# Refining a minibinder against a YtkA-like domain

The starting design is a 68-residue helical minibinder that lies against the strands and adjoining loops of its target, a YtkA-like domain-containing protein from an unclassified Marinomonas. The structures and binding effects described here, however plausible, are predictions and not measurements.

Target sequence: MHFRFLLFSISLISSHCVVAAETCEPIDNAWILLTSGSFELSARSQPKEINTSKPFDLIVNICHNKQAYIGSLKFDAQMPMHKHGMNYQASITNQNNGQYLIQGSLLHMPGLWRFSFTLDSLKQPIFYHYALP

Starting design: MDEDTEKYEAFLEELEKLIEEAEYDDEEQRQDFRQAFRQLRERGRKRLPKFVKNKKSYLKIFKDYLRK

In silico complex, binder last:
């Protein structure tokens, strides 16, 4: 006599990935780390070293309440004492996961620069001050 | 404590004193320089030898802003 166990296909509750959607962590090798209220911004540059008159990119990650920020980002860099900005616009690619790629930034002279990260939901930009030697 | 660490710390003491004792046009300018100091300190701690190489240039940047 053969006893065949009919394994019921258990209706595994396969419906939900239990991982919290969009767990937001700082990017690897960030050297820009900023907090404004419930917002956390991390960024690094490519190349690692920003040099006068050489283009660079910023890889940016923005968390809101530990979740990926979903919204627009504007970026600018100015020298506070002279009101001098970057020559022209970096382009920004929103990767729709809290990450942004800012391409084609250039600082044309040494000195103190203020990076401004403007988010939709904040009245004030988030500032990072970069001393370019 | 090694030589680079001593130079880094001496630089930070000099810079902090300059920033705290300076006269500013308004509170926004004061906070800009305080943020610049904190952010420079944090970045320098992660790359100490390179930062110490540039300490004169960094100090000059802040001195030129605060005296001009």
């Amino acid at each position: 006599m053969h006893f065949r166990f009919l394994l019921f296909s258990i209706s595994l509750i396969s419906s939900h990935c239990v991982v919290a959607a969009e767990t937001c962590e700082p990017i690897d090798n960030a050297w820009i780390l900023l907090t404004s209220g419930s917002f956390e911004l991390s960024a690094r540059s490519q190349p690692k070293e920003i040099n006068t008159s050489k283009p660079f990119d910023l890889i940016v990650n923005i968390c809101h309440n530990k979740q990926a920020y979903i919204g627009s980002l504007k970026f600018d860099a100015q020298m506070p004492m002279h009101k001098h900005g970057m020559n022209y616009q970096a382009s920004i690619t929103n990767q729709n996961n809290g990450q942004y790629l800012i391409q084609g930034s250039l600082l044309h002279m040494p000195g103190l620069w203020r990076f401004s990260f403007t988010l939709d939901s904040l009245k004030q930009p988030i500032f990072y001050h970069y001393a370019l030697p | 404590m090694d030589e680079d660490t001593e130079k880094y710390e001496a630089f930070l003491e000099e810079l902090e004193k300059l920033i705290e004792e300076a006269e500013y046009d308004d509170e926004e300018q004061r906070q800009d320089f305080r943020q610049a100091f904190r952010q420079l300190r944090e970045r320098g701690r992660k790359r100490l030898p390179k930062f110490v190489k540039n300490k004169k240039s960094y100090l000059k940047i802040f001195k030129d802003y605060l005296r001009k």

Helix 2 of the binder runs along target residues Y128 to Y130, with D32, Q35, A36 and Q39 gathered around target H129. Binder E28 and D32 form salt bridges with target R114, and binder R47, in the loop after helix 2, forms another with target E49. Helix 3 covers a largely nonpolar patch made of target M81, G111, L112, A131 and P133.

Each step makes substitutions in the current lead, the best design so far, and compares the variant with it.

## Step 1: N54H

Following N54H, the modelled binder–target complex shows essentially unchanged binding. Binder N54, in helix 3, rests against target P133, and histidine does the same. A proline side chain offers no hydrogen-bonding partner, so simple surface contact may be all that either residue provides. The lead keeps N54.

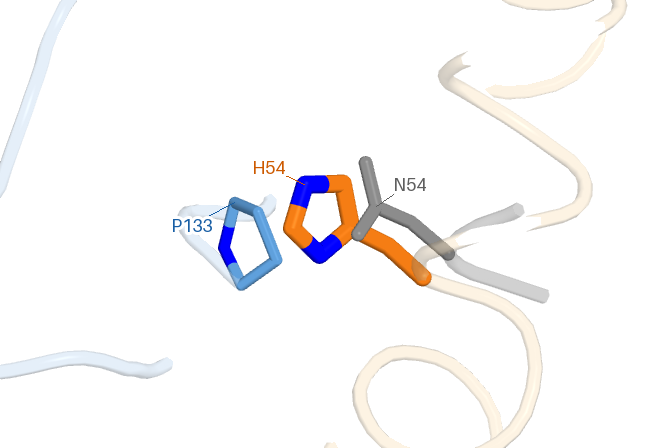
N54H beside target P133, with the old side chain in gray, the new one in orange and the target in blue. Throughout, dashed lines are the polar contacts of just the one model drawn; the text goes by what most predictions agree on, which may be fewer bonds.

## Step 2: Y65R

One would expect the Y65R variant, compared with the current lead, to bind the target far more weakly. Binder Y65, near the end of helix 3, lies against target M81 and L112 and hydrogen-bonds to the L112 backbone. With arginine, no reliable binding arrangement emerges. A likely reason is that a charged group is costly to bury against these nonpolar side chains. Y65 stays.

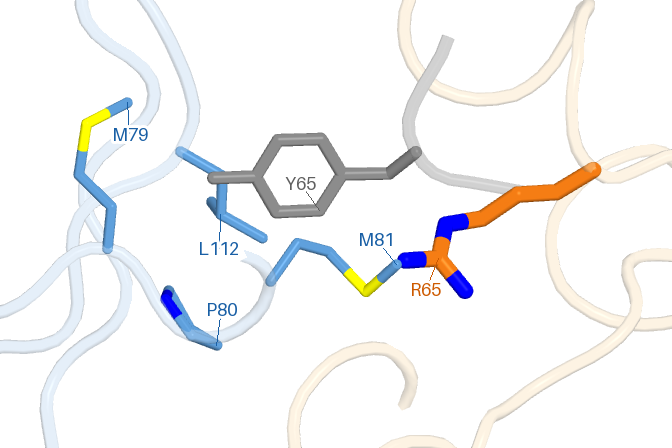
Y65R near target M79, P80, M81 and L112, with the variant overlaid on the lead's pose.

## Step 3: D32T/R47Y

Relative to the current lead, D32T/R47Y makes the predicted interaction much weaker. Binder D32 pairs with target R114 and hydrogen-bonds to target H129, while binder R47 touches target K48 and pairs with E49. Neither replacement can form a salt bridge, and the variant cannot be placed on the target with confidence. Either substitution could be responsible, and both are dropped.

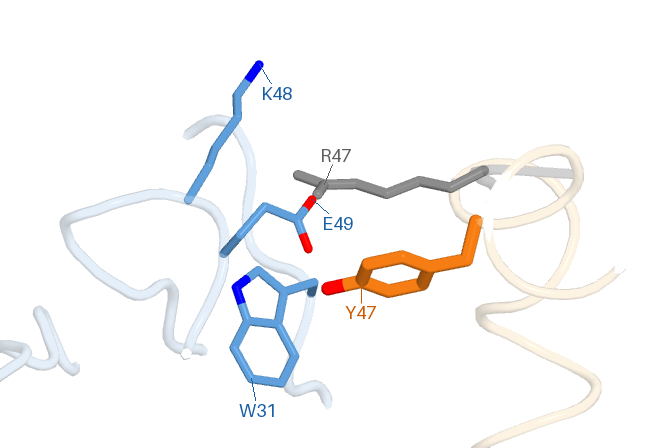
R47Y near target W31, K48 and E49, with the variant overlaid on the lead's pose.

## Step 4: D64A

After D64A, the complex shows about the same computed binding. Neither aspartate nor alanine at this helix 3 position makes lasting contact with the target. Neighbouring binder Y65 gains a hydrogen bond to target H82, without evident benefit. The lead is unchanged.

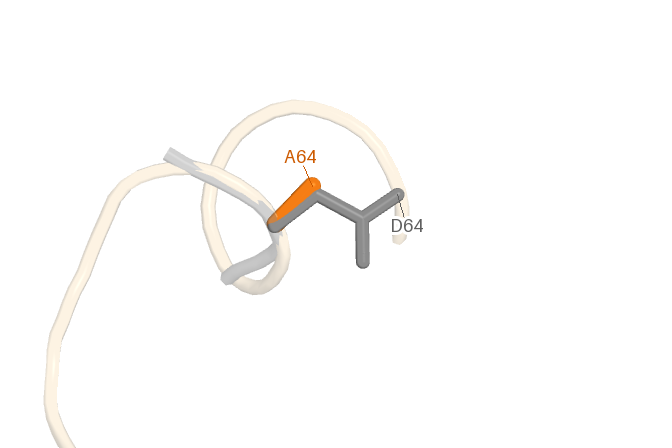
D64A, with no target residue close enough to draw.

## Step 5: Q39L/F62Y

The Q39L/F62Y variant is expected to bind far more weakly than the current lead. Binder Q39 sits against target Y128 and hydrogen-bonds to the backbone of target H129, while binder F62, in helix 3, only grazes target A131. The variant's position on the target is uncertain. Leucine cannot supply the side-chain hydrogen bond, which is a plausible cause, but the new hydroxyl at position 62 could also interfere. Neither is kept.

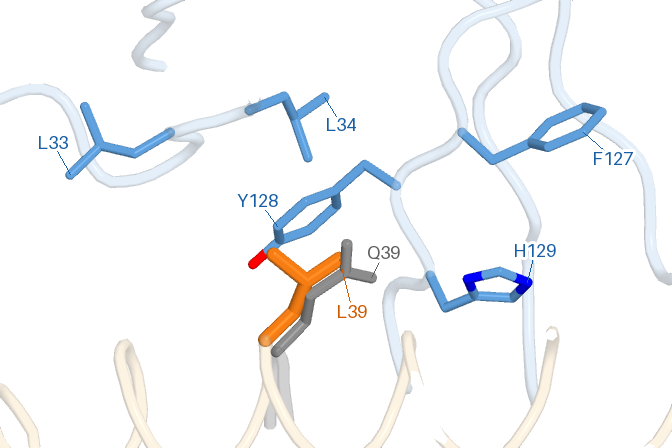
Q39L near target L34, F127, Y128 and H129, with the variant overlaid on the lead's pose.

## Step 6: K46F

Relative to the current lead, K46F makes the modelled interaction much weaker. Binder K46, at the end of helix 2, only brushes target A30, yet phenylalanine leaves the complex without a dependable pose. So light a contact does not explain the loss, although a rigid ring may fit poorly where a flexible lysine can bend away. K46 remains.

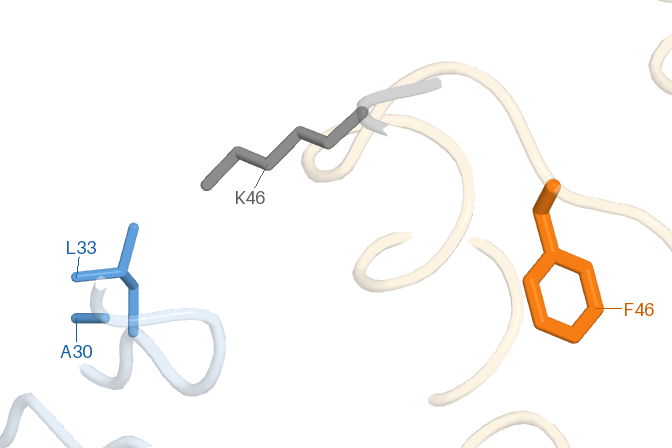
K46F near target A30 and L33, with the variant overlaid on the lead's pose.

## Step 7: R47N

Following R47N, the complex shows improved predicted binding. The binder's loop gives up its salt bridge to target E49 and its contact with target K48, and asparagine only just reaches E49. These lost contacts do not account for a gain. Perhaps a shorter, neutral residue suits the turn between the helices, or avoids placing positive charge beside target K48. The variant becomes the current lead.

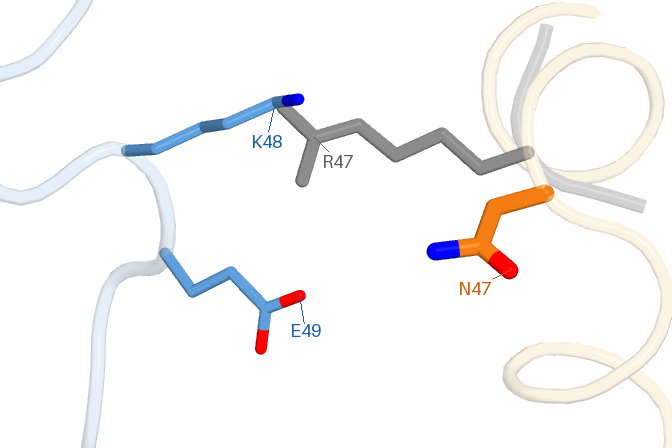
R47N beside target K48 and E49.

## Step 8: K50E

One would expect the K50E variant to bind the target more tightly than the current lead. Binder K50, early in helix 3, forms a salt bridge with target E49. Glutamate still touches E49 but puts like charges close together, which is normally unfavorable.

Elsewhere, binder N47 gains a hydrogen bond to target E49, and binder Q39 gains one to target H129. The benefit may therefore be indirect, coming from how the surrounding residues settle. K50E is carried forward.

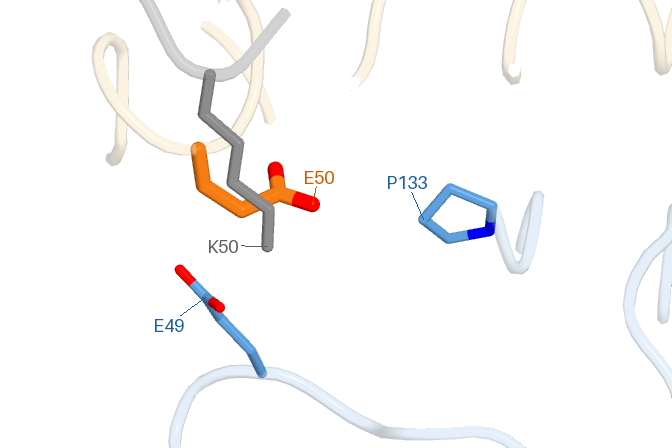
K50E near target E49 and P133.

## Step 9: F33I/E42A

Relative to the current lead, F33I/E42A makes the computed interaction stronger. Both positions lie in helix 2, and position 33 has no persistent target contact before or after. Binder E42 has none either, but A42 nestles against target I32. Meanwhile, binder Q39 loses a hydrogen bond to target H129.

Alanine favors helices and offers a small nonpolar surface that suits an isoleucine partner. That could explain the gain, but F33I might also contribute through the binder's own packing. Both enter the lead.

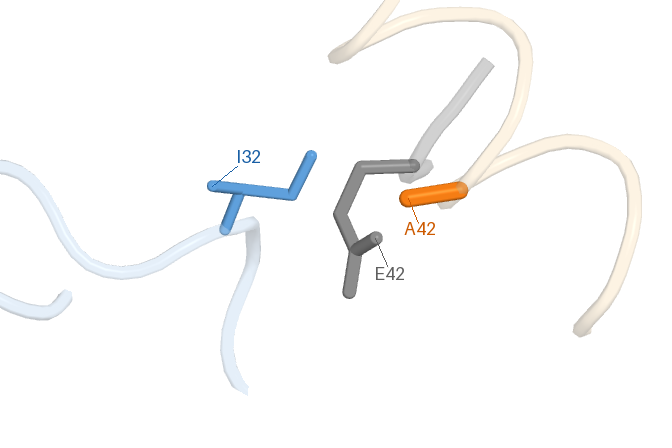
E42A beside target I32.

## Step 10: Q39L/I61K

With Q39L/I61K, the complex shows severely impaired binding in the prediction. In the current lead, binder Q39 touches target I32 and Y128, hydrogen-bonding to the backbone of the former and to the latter. Binder I61, in helix 3, sits among target G111, L112, A131 and L132.

No trustworthy pose is found for the variant. Leucine removes hydrogen-bonding ability, and lysine brings charge to a nonpolar patch, so either could do harm. As in step 5, Q39L comes with a second substitution and its own effect stays unknown. The pair is discarded.

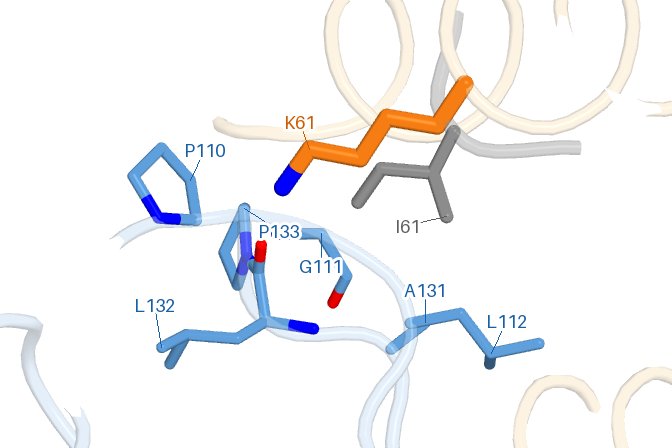
I61K near target G111, L112, A131 and L132, with the variant overlaid on the lead's pose.

## Step 11: N47S

Compared with the current lead, the N47S variant should bind more weakly, according to the prediction. Binder N47 hydrogen-bonds to target E49, whereas serine only skims target K48 and E49. Serine is probably too short to keep that bond. Together with step 7, this suggests that the loop prefers a neutral polar side chain of intermediate reach. N47 is retained.

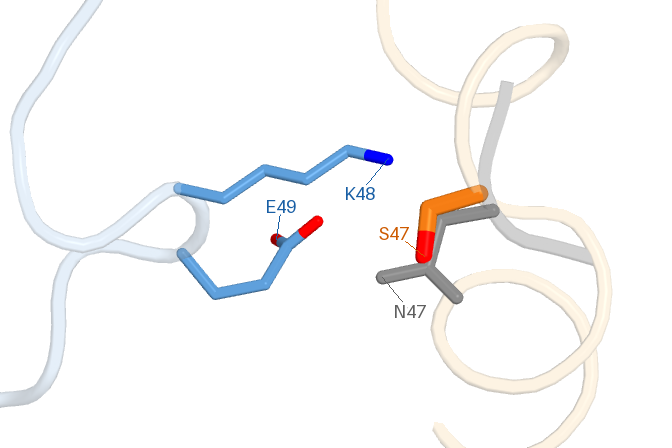
N47S beside target K48 and E49.

## Step 12: D64N

Relative to the current lead, D64N makes the predicted interaction neither stronger nor weaker. Binder D64 now makes glancing contact with target M81, and asparagine does likewise. As in step 4, removing the charge matters little, consistent with a position on the rim of the interface. The lead keeps D64.

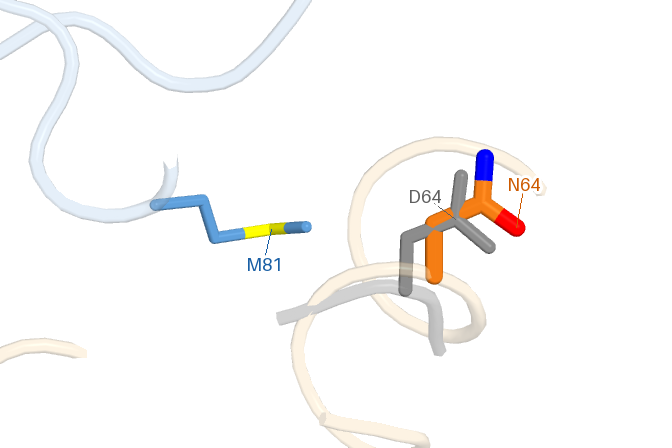
D64N near target M81.

## Step 13: Q39H

Following Q39H, the modelled complex shows improved binding. Histidine preserves the contacts of binder Q39 with target I32 and Y128 and also reaches target L34. It trades the hydrogen bonds to target Y128 and the I32 backbone for one to the H129 backbone. Elsewhere, binder K46 settles against target A30, and binder Q35 loses a hydrogen bond to target H129.

The imidazole ring probably suits this site because it offers a flat face to nonpolar neighbours while still hydrogen-bonding to the target's main chain. Q39H joins the lead.

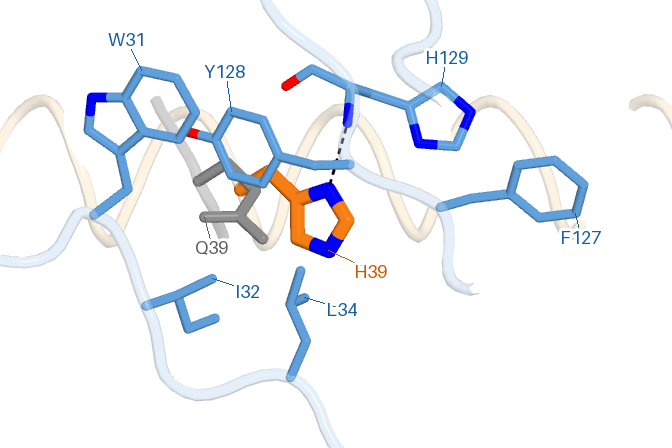
Q39H among target I32, L34, Y128 and H129.

## Step 14: E50I/Y58S

One would expect the E50I/Y58S variant to bind far more weakly than the current lead. Binder position 50 leaves target E49 for target N51 and P133. Binder Y58, in helix 3, covers target A131 and P133, but serine touches only P133.

The binder shifts on the target. Its I61 and F62 pick up contacts with target P110 and L112, respectively, while its H39 loses target I32 and L34 and its D32 loses the hydrogen bond to target H129. Removing the large ring may unseat helix 3, though E50I could share responsibility. Neither substitution is adopted.

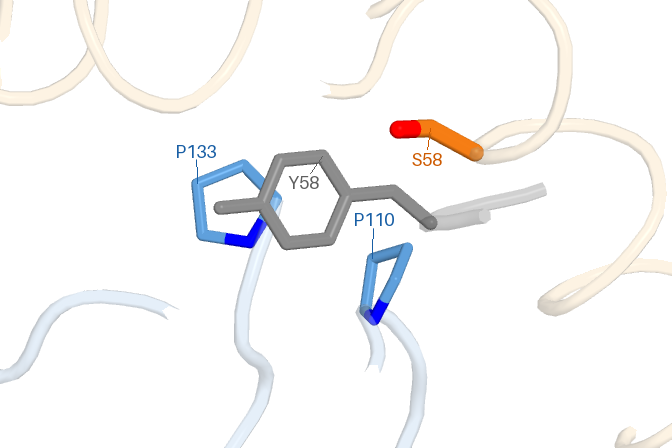
Y58S near target P110 and P133, with the lead overlaid on the variant's pose.

## Step 15: Y65L

Relative to the current lead, Y65L leaves the computed interaction about as strong. Leucine lies against target M81 and L112, just as tyrosine does. Binder D32 gains contact with target P80, while binder R43 loses its salt bridge to target E49 and binder I61 loses contact with target L112.

Set beside Y65R, this suggests that position 65 needs nonpolar bulk, which need not be aromatic. The lead keeps Y65.

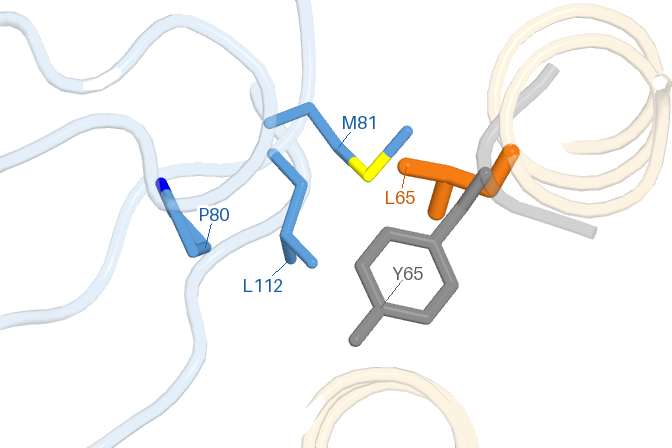
Y65L beside target P80, M81 and L112.

## Step 16: D2S

After D2S, the complex shows no appreciable change in predicted binding. Position 2 lies in the binder's N-terminal loop, and neither residue engages the target consistently, so there is little to gain or lose. D2 stays.

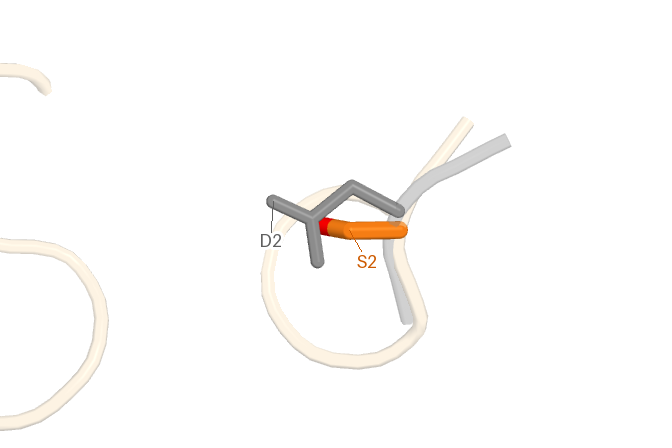
D2S, with no target residue near enough to show.

## Step 17: H39M/D64F

The H39M/D64F variant is expected to bind more weakly than the current lead. Binder M39 touches target Y128 and H129 but lacks histidine's backbone hydrogen bond and its contacts with target I32 and L34. Binder F64 rests on target H82, where aspartate only grazed target M81.

Contacts also change elsewhere: binder K53 gains a salt bridge to target E49 as R43 loses one, and binder A42 parts from target I32. Position 64 tolerates alanine and asparagine, which points toward H39M as the cause, but phenylalanine is much larger and has not been tried alone. Both are set aside.

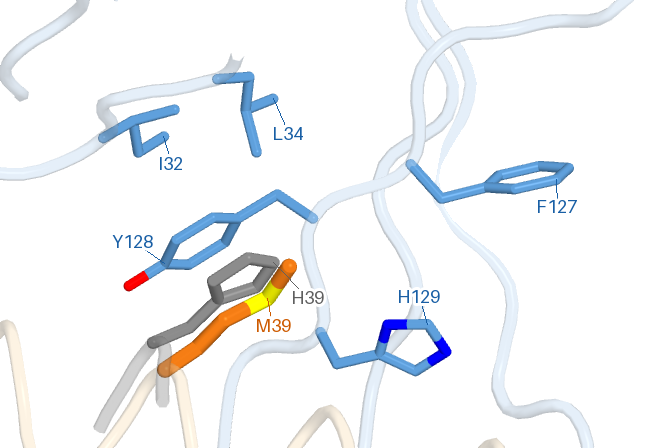
H39M among target I32, L34, Y128 and H129.

## The resulting design

The best design overall is the lead from step 13, carrying F33I/Q39H/E42A/R47N/K50E. It is predicted to bind far better than the starting design, and its interface is modelled with confidence.

Final design: MDEDTEKYEAFLEELEKLIEEAEYDDEEQRQDIRQAFRHLRARGRKNLPEFVKNKKSYLKIFKDYLRK

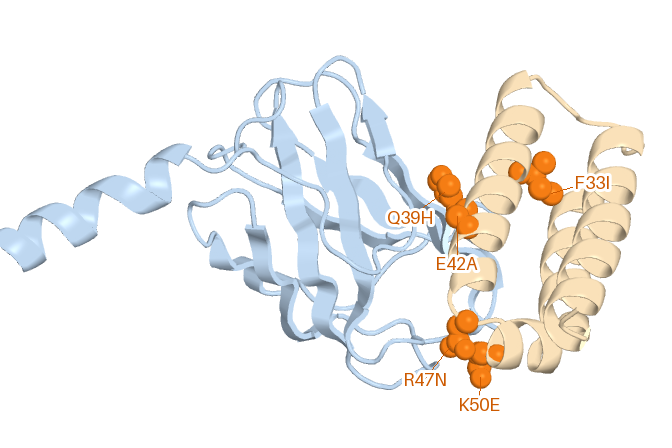
The whole final complex, with the target in pale blue, the binder in pale orange and the side chains that differ from the start as orange spheres.

## What this target wants from a binder

Along helix 2, the predictions favor a side chain at position 39 that can both cover target I32, L34 and Y128 and hydrogen-bond to the backbone. Histidine does best among those tried, while leucine and methionine appear only in paired substitutions that fare worse. Binder D32, Q35 and A36 surround target H129, and binder R43 engages target W31, E49, Y130 and A131, though none is tested alone. A small nonpolar residue at position 42 fits against target I32, with its benefit inseparable from that of F33I.

Near the loop, the predictions favor lysine over phenylalanine at position 46, asparagine over arginine or serine at 47, and glutamate over lysine at 50. A salt bridge to target E49 is therefore not always worth preserving.

On helix 3, they favor keeping the target's nonpolar patch covered by Y58, I61 and either tyrosine or leucine at 65. Arginine at 65 is best avoided. Charge at 61 and a small residue at 58 also look risky, on evidence from paired substitutions. Positions 2, 54 and 64 tolerate the single substitutions tried, with no predicted gain.